Minibinder mutants against Oikopleura dioica flotillin

Target, flotillin from Oikopleura dioica: MGNIVVAGPNEVVVVSGGCVKKDSTYVVGGSAWKTWCVSQSHRMSLEVMTLLPSVTSCETLKGVPMNVRAVAQVRIKHEIEHLKKACEQFLGKKPHEIEEIIINTFAGHLRGICGGLEVEDLYRNRERFAQSVIEEAAPDAEKMGLEILSFTYKRPHRRKRVP

Starting binder: ENYVTVVAQLNGKFYRVTAPANSPQAKKVKDAMIKAYIDDDDDDDDDEVKEKLKRAFLEAGLPLEESQ

Predicted complex (target, then binder):
Amino acid sequence: MGNIVVAGPNEVVVVSGGCVKKDSTYVVGGSAWKTWCVSQSHRMSLEVMTLLPSVTSCETLKGVPMNVRAVAQVRIKHEIEHLKKACEQFLGKKPHEIEEIIINTFAGHLRGICGGLEVEDLYRNRERFAQSVIEEAAPDAEKMGLEILSFTYKRPHRRKRVP
Amino acid sequence: ENYVTVVAQLNGKFYRVTAPANSPQAKKVKDAMIKAYIDDDDDDDDDEVKEKLKRAFLEAGLPLEESQ
Repeated sequence: MGNIVVAGPNEVVVVSGGCVKKDSTYVVGGSAWKTWCVSQSHRMSLEVMTLLPSVTSCETLKGVPMNVRAVAQVRIKHEIEHLKKACEQFLGKKPHEIEEIIINTFAGHLRGICGGLEVEDLYRNRERFAQSVIEEAAPDAEKMGLEILSFTYKRPHRRKRVP
Repeated sequence: ENYVTVVAQLNGKFYRVTAPANSPQAKKVKDAMIKAYIDDDDDDDDDEVKEKLKRAFLEAGLPLEESQ
């Protein structure tokens, strides 16, 4: 005996058993059977997240401190292989905890890449910097089952810098 | 129903909004937050960006949620 669980088109419901069944069932835009004994179900959003990471006092290659702000749009891929990865990382976490983990990951990559570039590179080569962050973040995104839909960073001041 | 989430990190704090995906208020806030973060030529400090975010939320009629 059990209950039917239903997943919306932009959420995944993971149904798992604790007794004899080792594999979980992943449902996107459908229904699944949940038994009364030992079975559990968890929900995760597959909606796009817009994350705005910020890194303050990031030192460039020459030791010049600067602030970096960016915008990243990410989502968990709907494909089963990526859903399994996302669940390994995030299942049982609150949505805000998931968002904070992802945004902190991007902030770390921003700081690391900034440390390898000069201020003029960040100003004049913004596409290179953005691509470098995407490339550095791609392995972590893949491990989390995420796709990066877009990434943009704030260009530095031109005349507002303190002389 | 589809929802959009925008989360900004400023000075160790998180500012977030979640609203229905077809909401014009959510689109306005999202666009304003992105503009405050990356489209301006100013080198705003975190307090100035926070005030721009507060204005965007107020104009859209959405609550600004803060968390650590």

All structures were modeled, and every statement about binding is a prediction drawn from those models rather than a measurement.

The first mutant, A8S with D43M, was disfavored by the calculation. In the parent, A8 on the binder's first strand lay against target L52, and loop residue D43 against target H157. The mutant could not be placed reliably, so its contacts could not show which mutation was responsible.

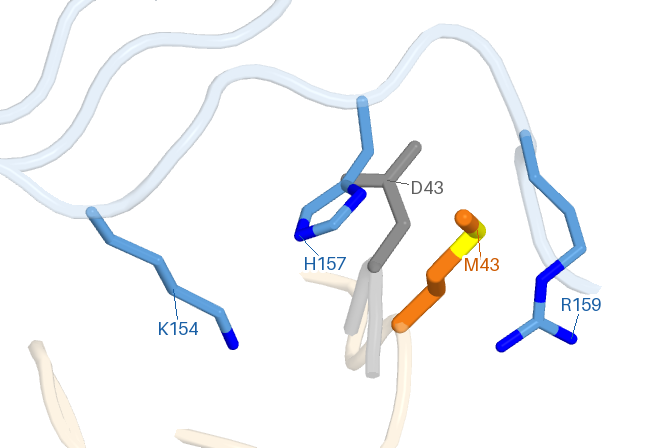
D43M near target K154, H157 and R159, with the old side chain gray, the new one orange and the target's residues blue. Dashes in these pictures mark polar contacts in a single prediction; the description keeps to bonds found in a majority of the models.

T5S with V7T left predicted binding about unchanged. Both first-strand positions kept their backbone hydrogen bonds to the target strand carrying T50 and L52, and both new hydroxyls hydrogen-bonded to target E99. Position 7 traded target L51 for I103, while binder R16 lost its salt bridge to target E100, perhaps offsetting the gains. The parent was kept.

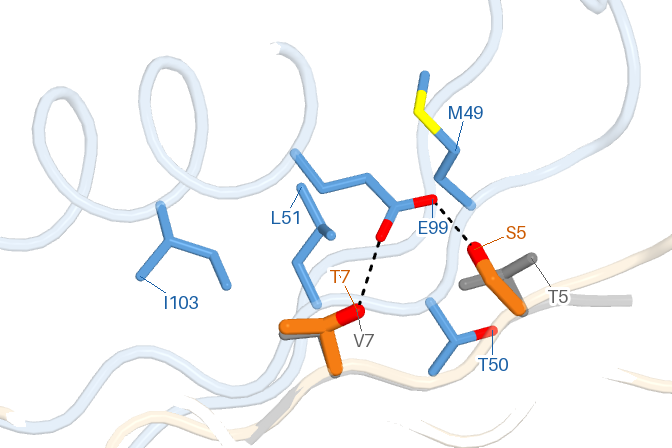
V7T and T5S with target M49, T50, L51, E99 and I103.

V6I with V49W was less likely to bind, by the model. First-strand V6 had rested on target T50, and V49 in the second helix on target R69. Both replacements were bulkier and may have caused crowding, but no dependable complex emerged to show it.

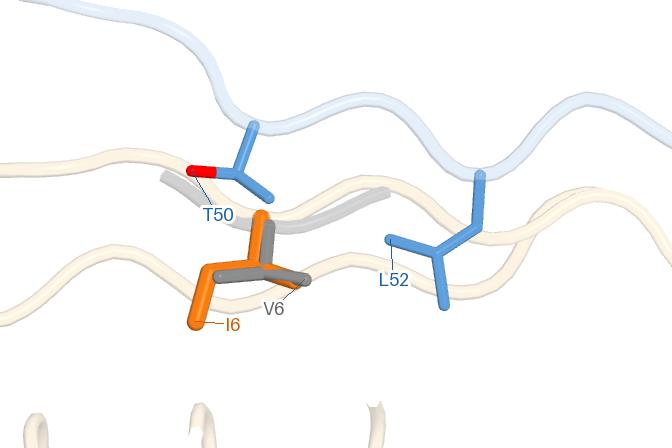
V6I beside target T50 and L52.

The calculation disfavored F14W with I34L. F14 on the second strand had covered target E100 and I103, and I34 in the first helix had met target V71. The larger ring or the differently branched chain may have fitted poorly, though the mutant's placement was too uncertain to tell.

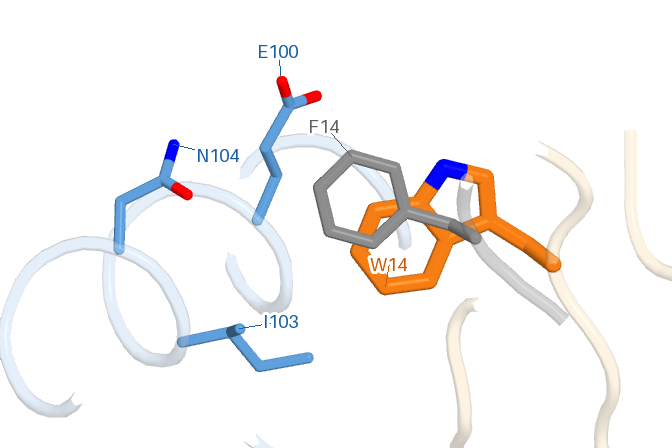
F14W beside target E100, I103 and N104.

T5S with D42Y made little difference to the prediction, and the parent stayed. S5 again added a hydrogen bond to target E99. Loop residue 42 bonded to target K154 through the backbone both before and after, which may explain why such a different side chain was tolerated.

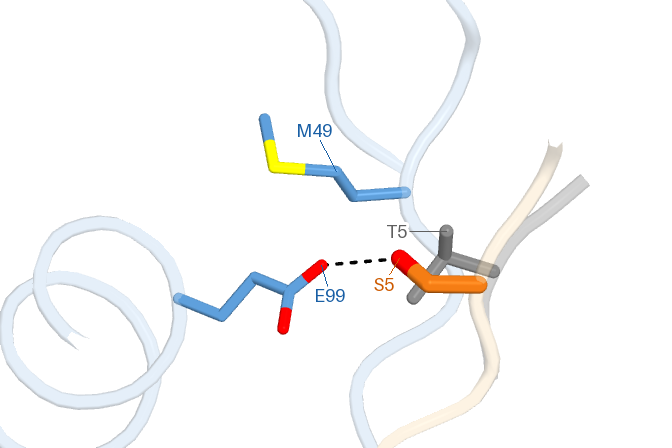
T5S with target M49 and E99.

V6T with I38M was favored by the calculation and became the parent. T6, similar in shape to valine, stayed against target T50. M38 in the first helix occupied the same patch as isoleucine, formed by target A70, V71, T152, Y153 and K154. Nearby, binder V4 gained contact with target E47, and binder T5 a hydrogen bond to target E99. Flexible methionine may have fitted the patch better, but neither mutation was tested alone.

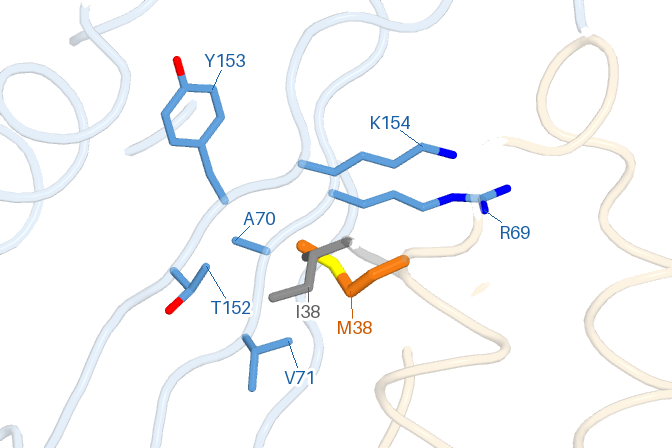
I38M among target R69, A70, V71, T152, Y153 and K154.

K30R with D43V was neither favored nor disfavored, so neither mutation was kept. Arginine preserved the positive charge at first-helix position 30 and, like lysine, leaned on target T50. D43 had only grazed the target's basic stretch from H157 to K160, and valine made no lasting contact, so there was probably little to lose.

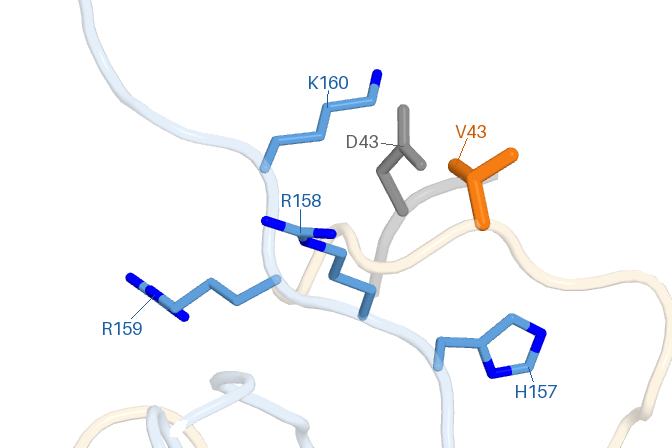
D43V near target H157, R158, R159 and K160.

V4L with D43Y was about as likely to bind as the parent, by the model, and was set aside. The first strand lost the contact between V4 and target E47. In the loop, Y43 reached target K160 and binder D44 picked up target N67, so small gains and losses may have balanced.

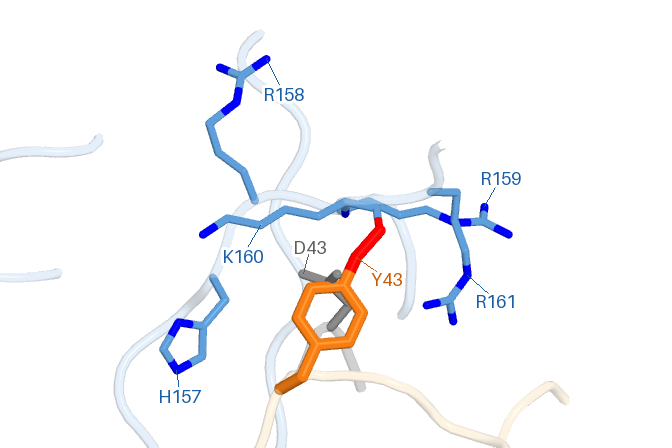
D43Y near target H157, R158, R159, K160 and R161.

The prediction also held level for F14S with D46S, leaving the parent in place. S14 gave up the ring's contacts with target E100 and I103, and S46 in the second helix lost the salt bridge to target R69. New contacts from binder D43 (a salt bridge to target K160) and D44 (against target N67) may have compensated. Neither original side chain appeared indispensable.

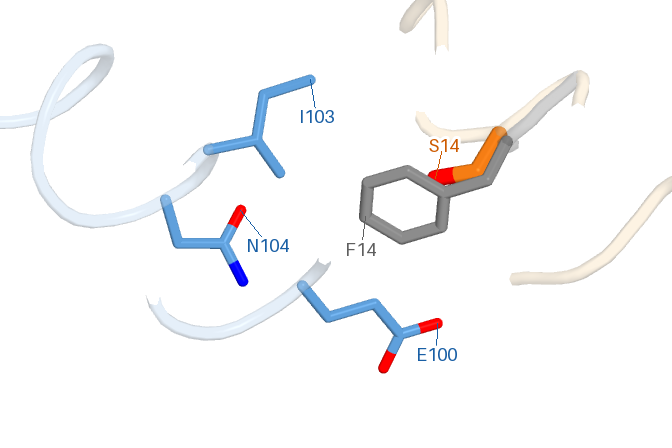
F14S beside target E100, I103 and N104.

D42E with D45L was neutral in the calculation and was not carried forward. The longer E42 settled against target H157, which aspartate had only brushed. Loop position 45 remained at the fringe of target R69, whether acidic or hydrophobic.

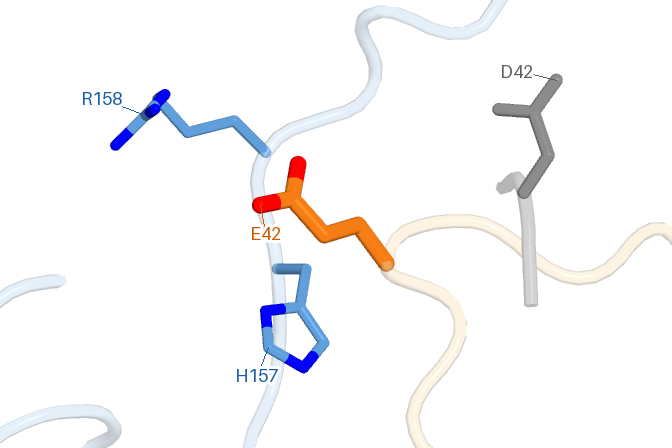
D42E with target H157 and R158, the old binder laid onto the new pose.

Y37F with F57M was more likely to bind, by the model, and replaced the parent. Y37 in the first helix had hydrogen-bonded to the backbone of target L52, P53 and S54. Phenylalanine lost those bonds but kept the ring against target L52, P53 and R69 and added contact with S54. This suggested that the site valued the ring more than the hydroxyl. Second-helix position 57 made no persistent target contact in either form, although an indirect effect remained possible.

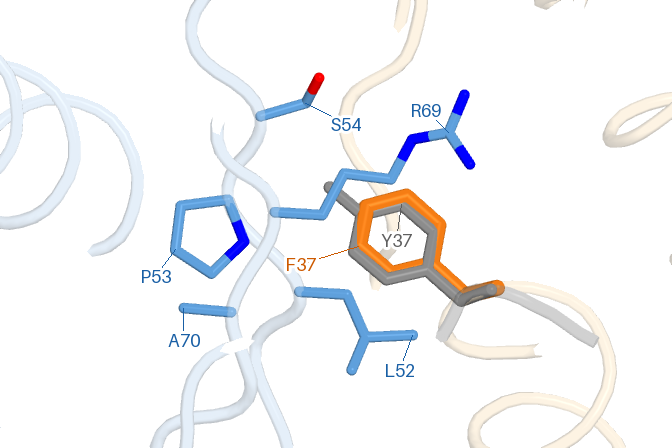
Y37F with target L52, P53, S54, R69 and A70.

The calculation favored D44L with S67H, and both were carried forward. L44 kept the loop's backbone hydrogen bond to target R69. On the third strand, H67 exchanged serine's hydrogen bond to target E100 for contact with target H96, while binder R16 lost its E100 salt bridge and leaned onto target E99. The larger histidine may have covered the target helix better, but its share of the gain was not isolated.

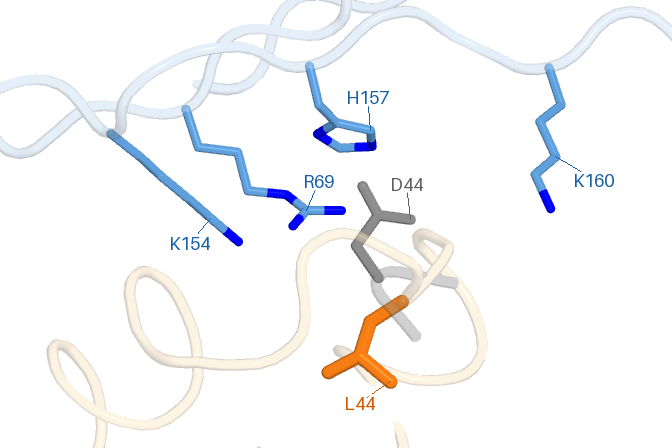
D44L near target R69, K154, H157 and K160.

V7T with D42E was favored by the calculation and became the next parent. T7 kept the strand pairing, hydrogen-bonded to target E99 and touched target I103 in place of L51. E42 made a backbone hydrogen bond to target K154, which D42 had only skimmed in the parent, and binder D43 met target H157. Each mutation had appeared earlier in a neutral pair, so the benefit probably depended on the combination or the changed parent.

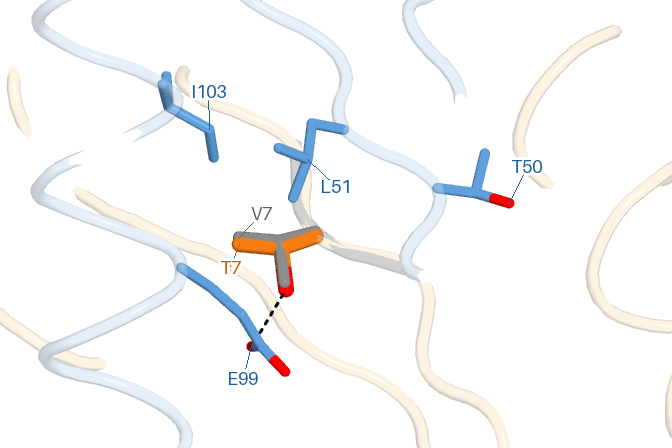
V7T with target T50, L51, E99 and I103.

By the model, Q9H with I34V was less likely to bind, and it was dropped. H9 on the first strand kept the backbone pairing with target L52 but lost glutamine's hydrogen bond to target N104. The shorter V34 hardly reached target T50 and V71, where isoleucine had been in close contact, and binder F37 lost target S54. Either mutation could have loosened the fit.

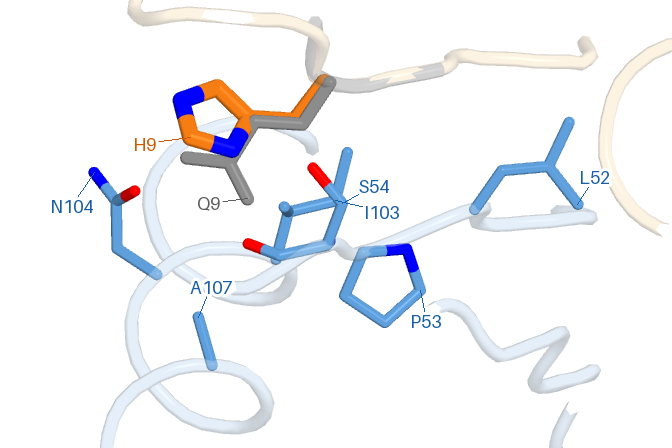
Q9H with target L52, P53, S54, I103, N104 and A107.

F37Y with H67S, which restored two starting residues, was disfavored by the calculation, and the parent stood. Y37 regained hydrogen bonds to the backbone of target L52 and P53 but lost the ring's contacts with P53 and S54. S67 left target H96 for E100, and binder R16 recovered its E100 salt bridge. The restored polar bonds apparently did not make up for the lost packing, though the two reversions could not be separated.

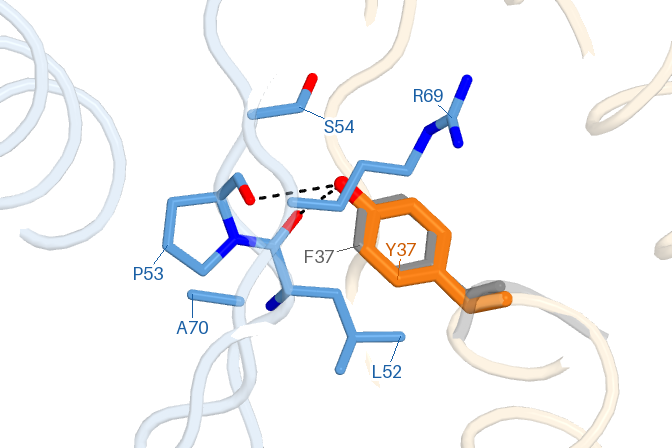
F37Y with target L52, P53, S54, R69 and A70.

F37E with M38N was far less likely to bind, by the model. In the parent, F37 had covered target L52 to S54 and R69, and M38 had lain among target R69 to V71, Y153 and K154. The mutant yielded no trustworthy complex. Putting charged and polar side chains here probably removed the helix's hydrophobic anchor, even with target R69 nearby as a possible partner for glutamate.

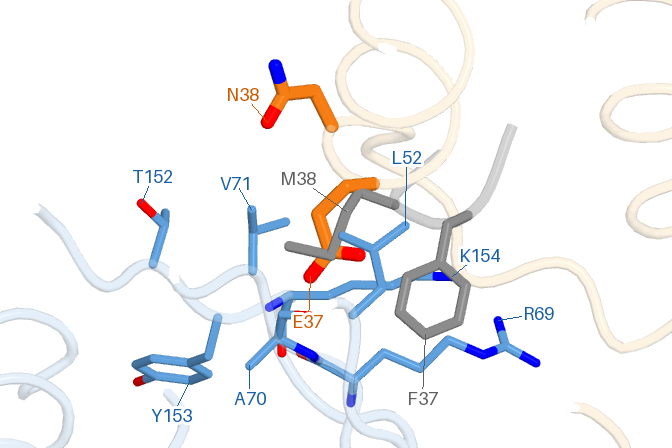
F37E and M38N with target L52, R69, A70, V71, T152, Y153 and K154, the mutant laid onto the earlier design's pose.

The best design carried V6T, V7T, Y37F, I38M, D42E, D44L, F57M and S67H. It was strongly favored over the start by the calculation, and its interface was modeled with confidence.

Final binder: ENYVTTTAQLNGKFYRVTAPANSPQAKKVKDAMIKAFMDDDEDLDDDEVKEKLKRAMLEAGLPLEEHQ

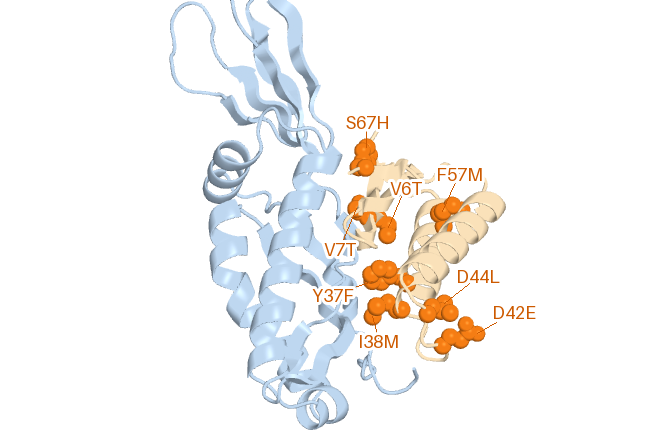
The final complex, with the target pale blue, the binder pale orange and side chains that differ from the start as orange spheres.

For this target, the predictions favored a binder strand, residues 5 to 9, paired through its backbone with target T50 and L52. The best design had compact side chains there, with threonines at 5 and 7 bonding to target E99, and Q9 reaching target N104. Beside it, the models favored a hydrophobic helix face, with I34 against target V71, F37 over target L52 to S54, and M38 between target V71 and Y153. Binder R16 and H67 met the target helix at E99 and H96. The binder loop at 42 to 44 held target K154 and R69 through backbone bonds and accepted varied side chains.

The changes to avoid, all inferred from paired mutations, were polar replacements at binder positions 37 and 38 above all, followed by added bulk at 6, 14 or 49 and departures from A8, Q9 or I34. Extra hydrogen bonds or salt bridges did not reliably improve predicted binding.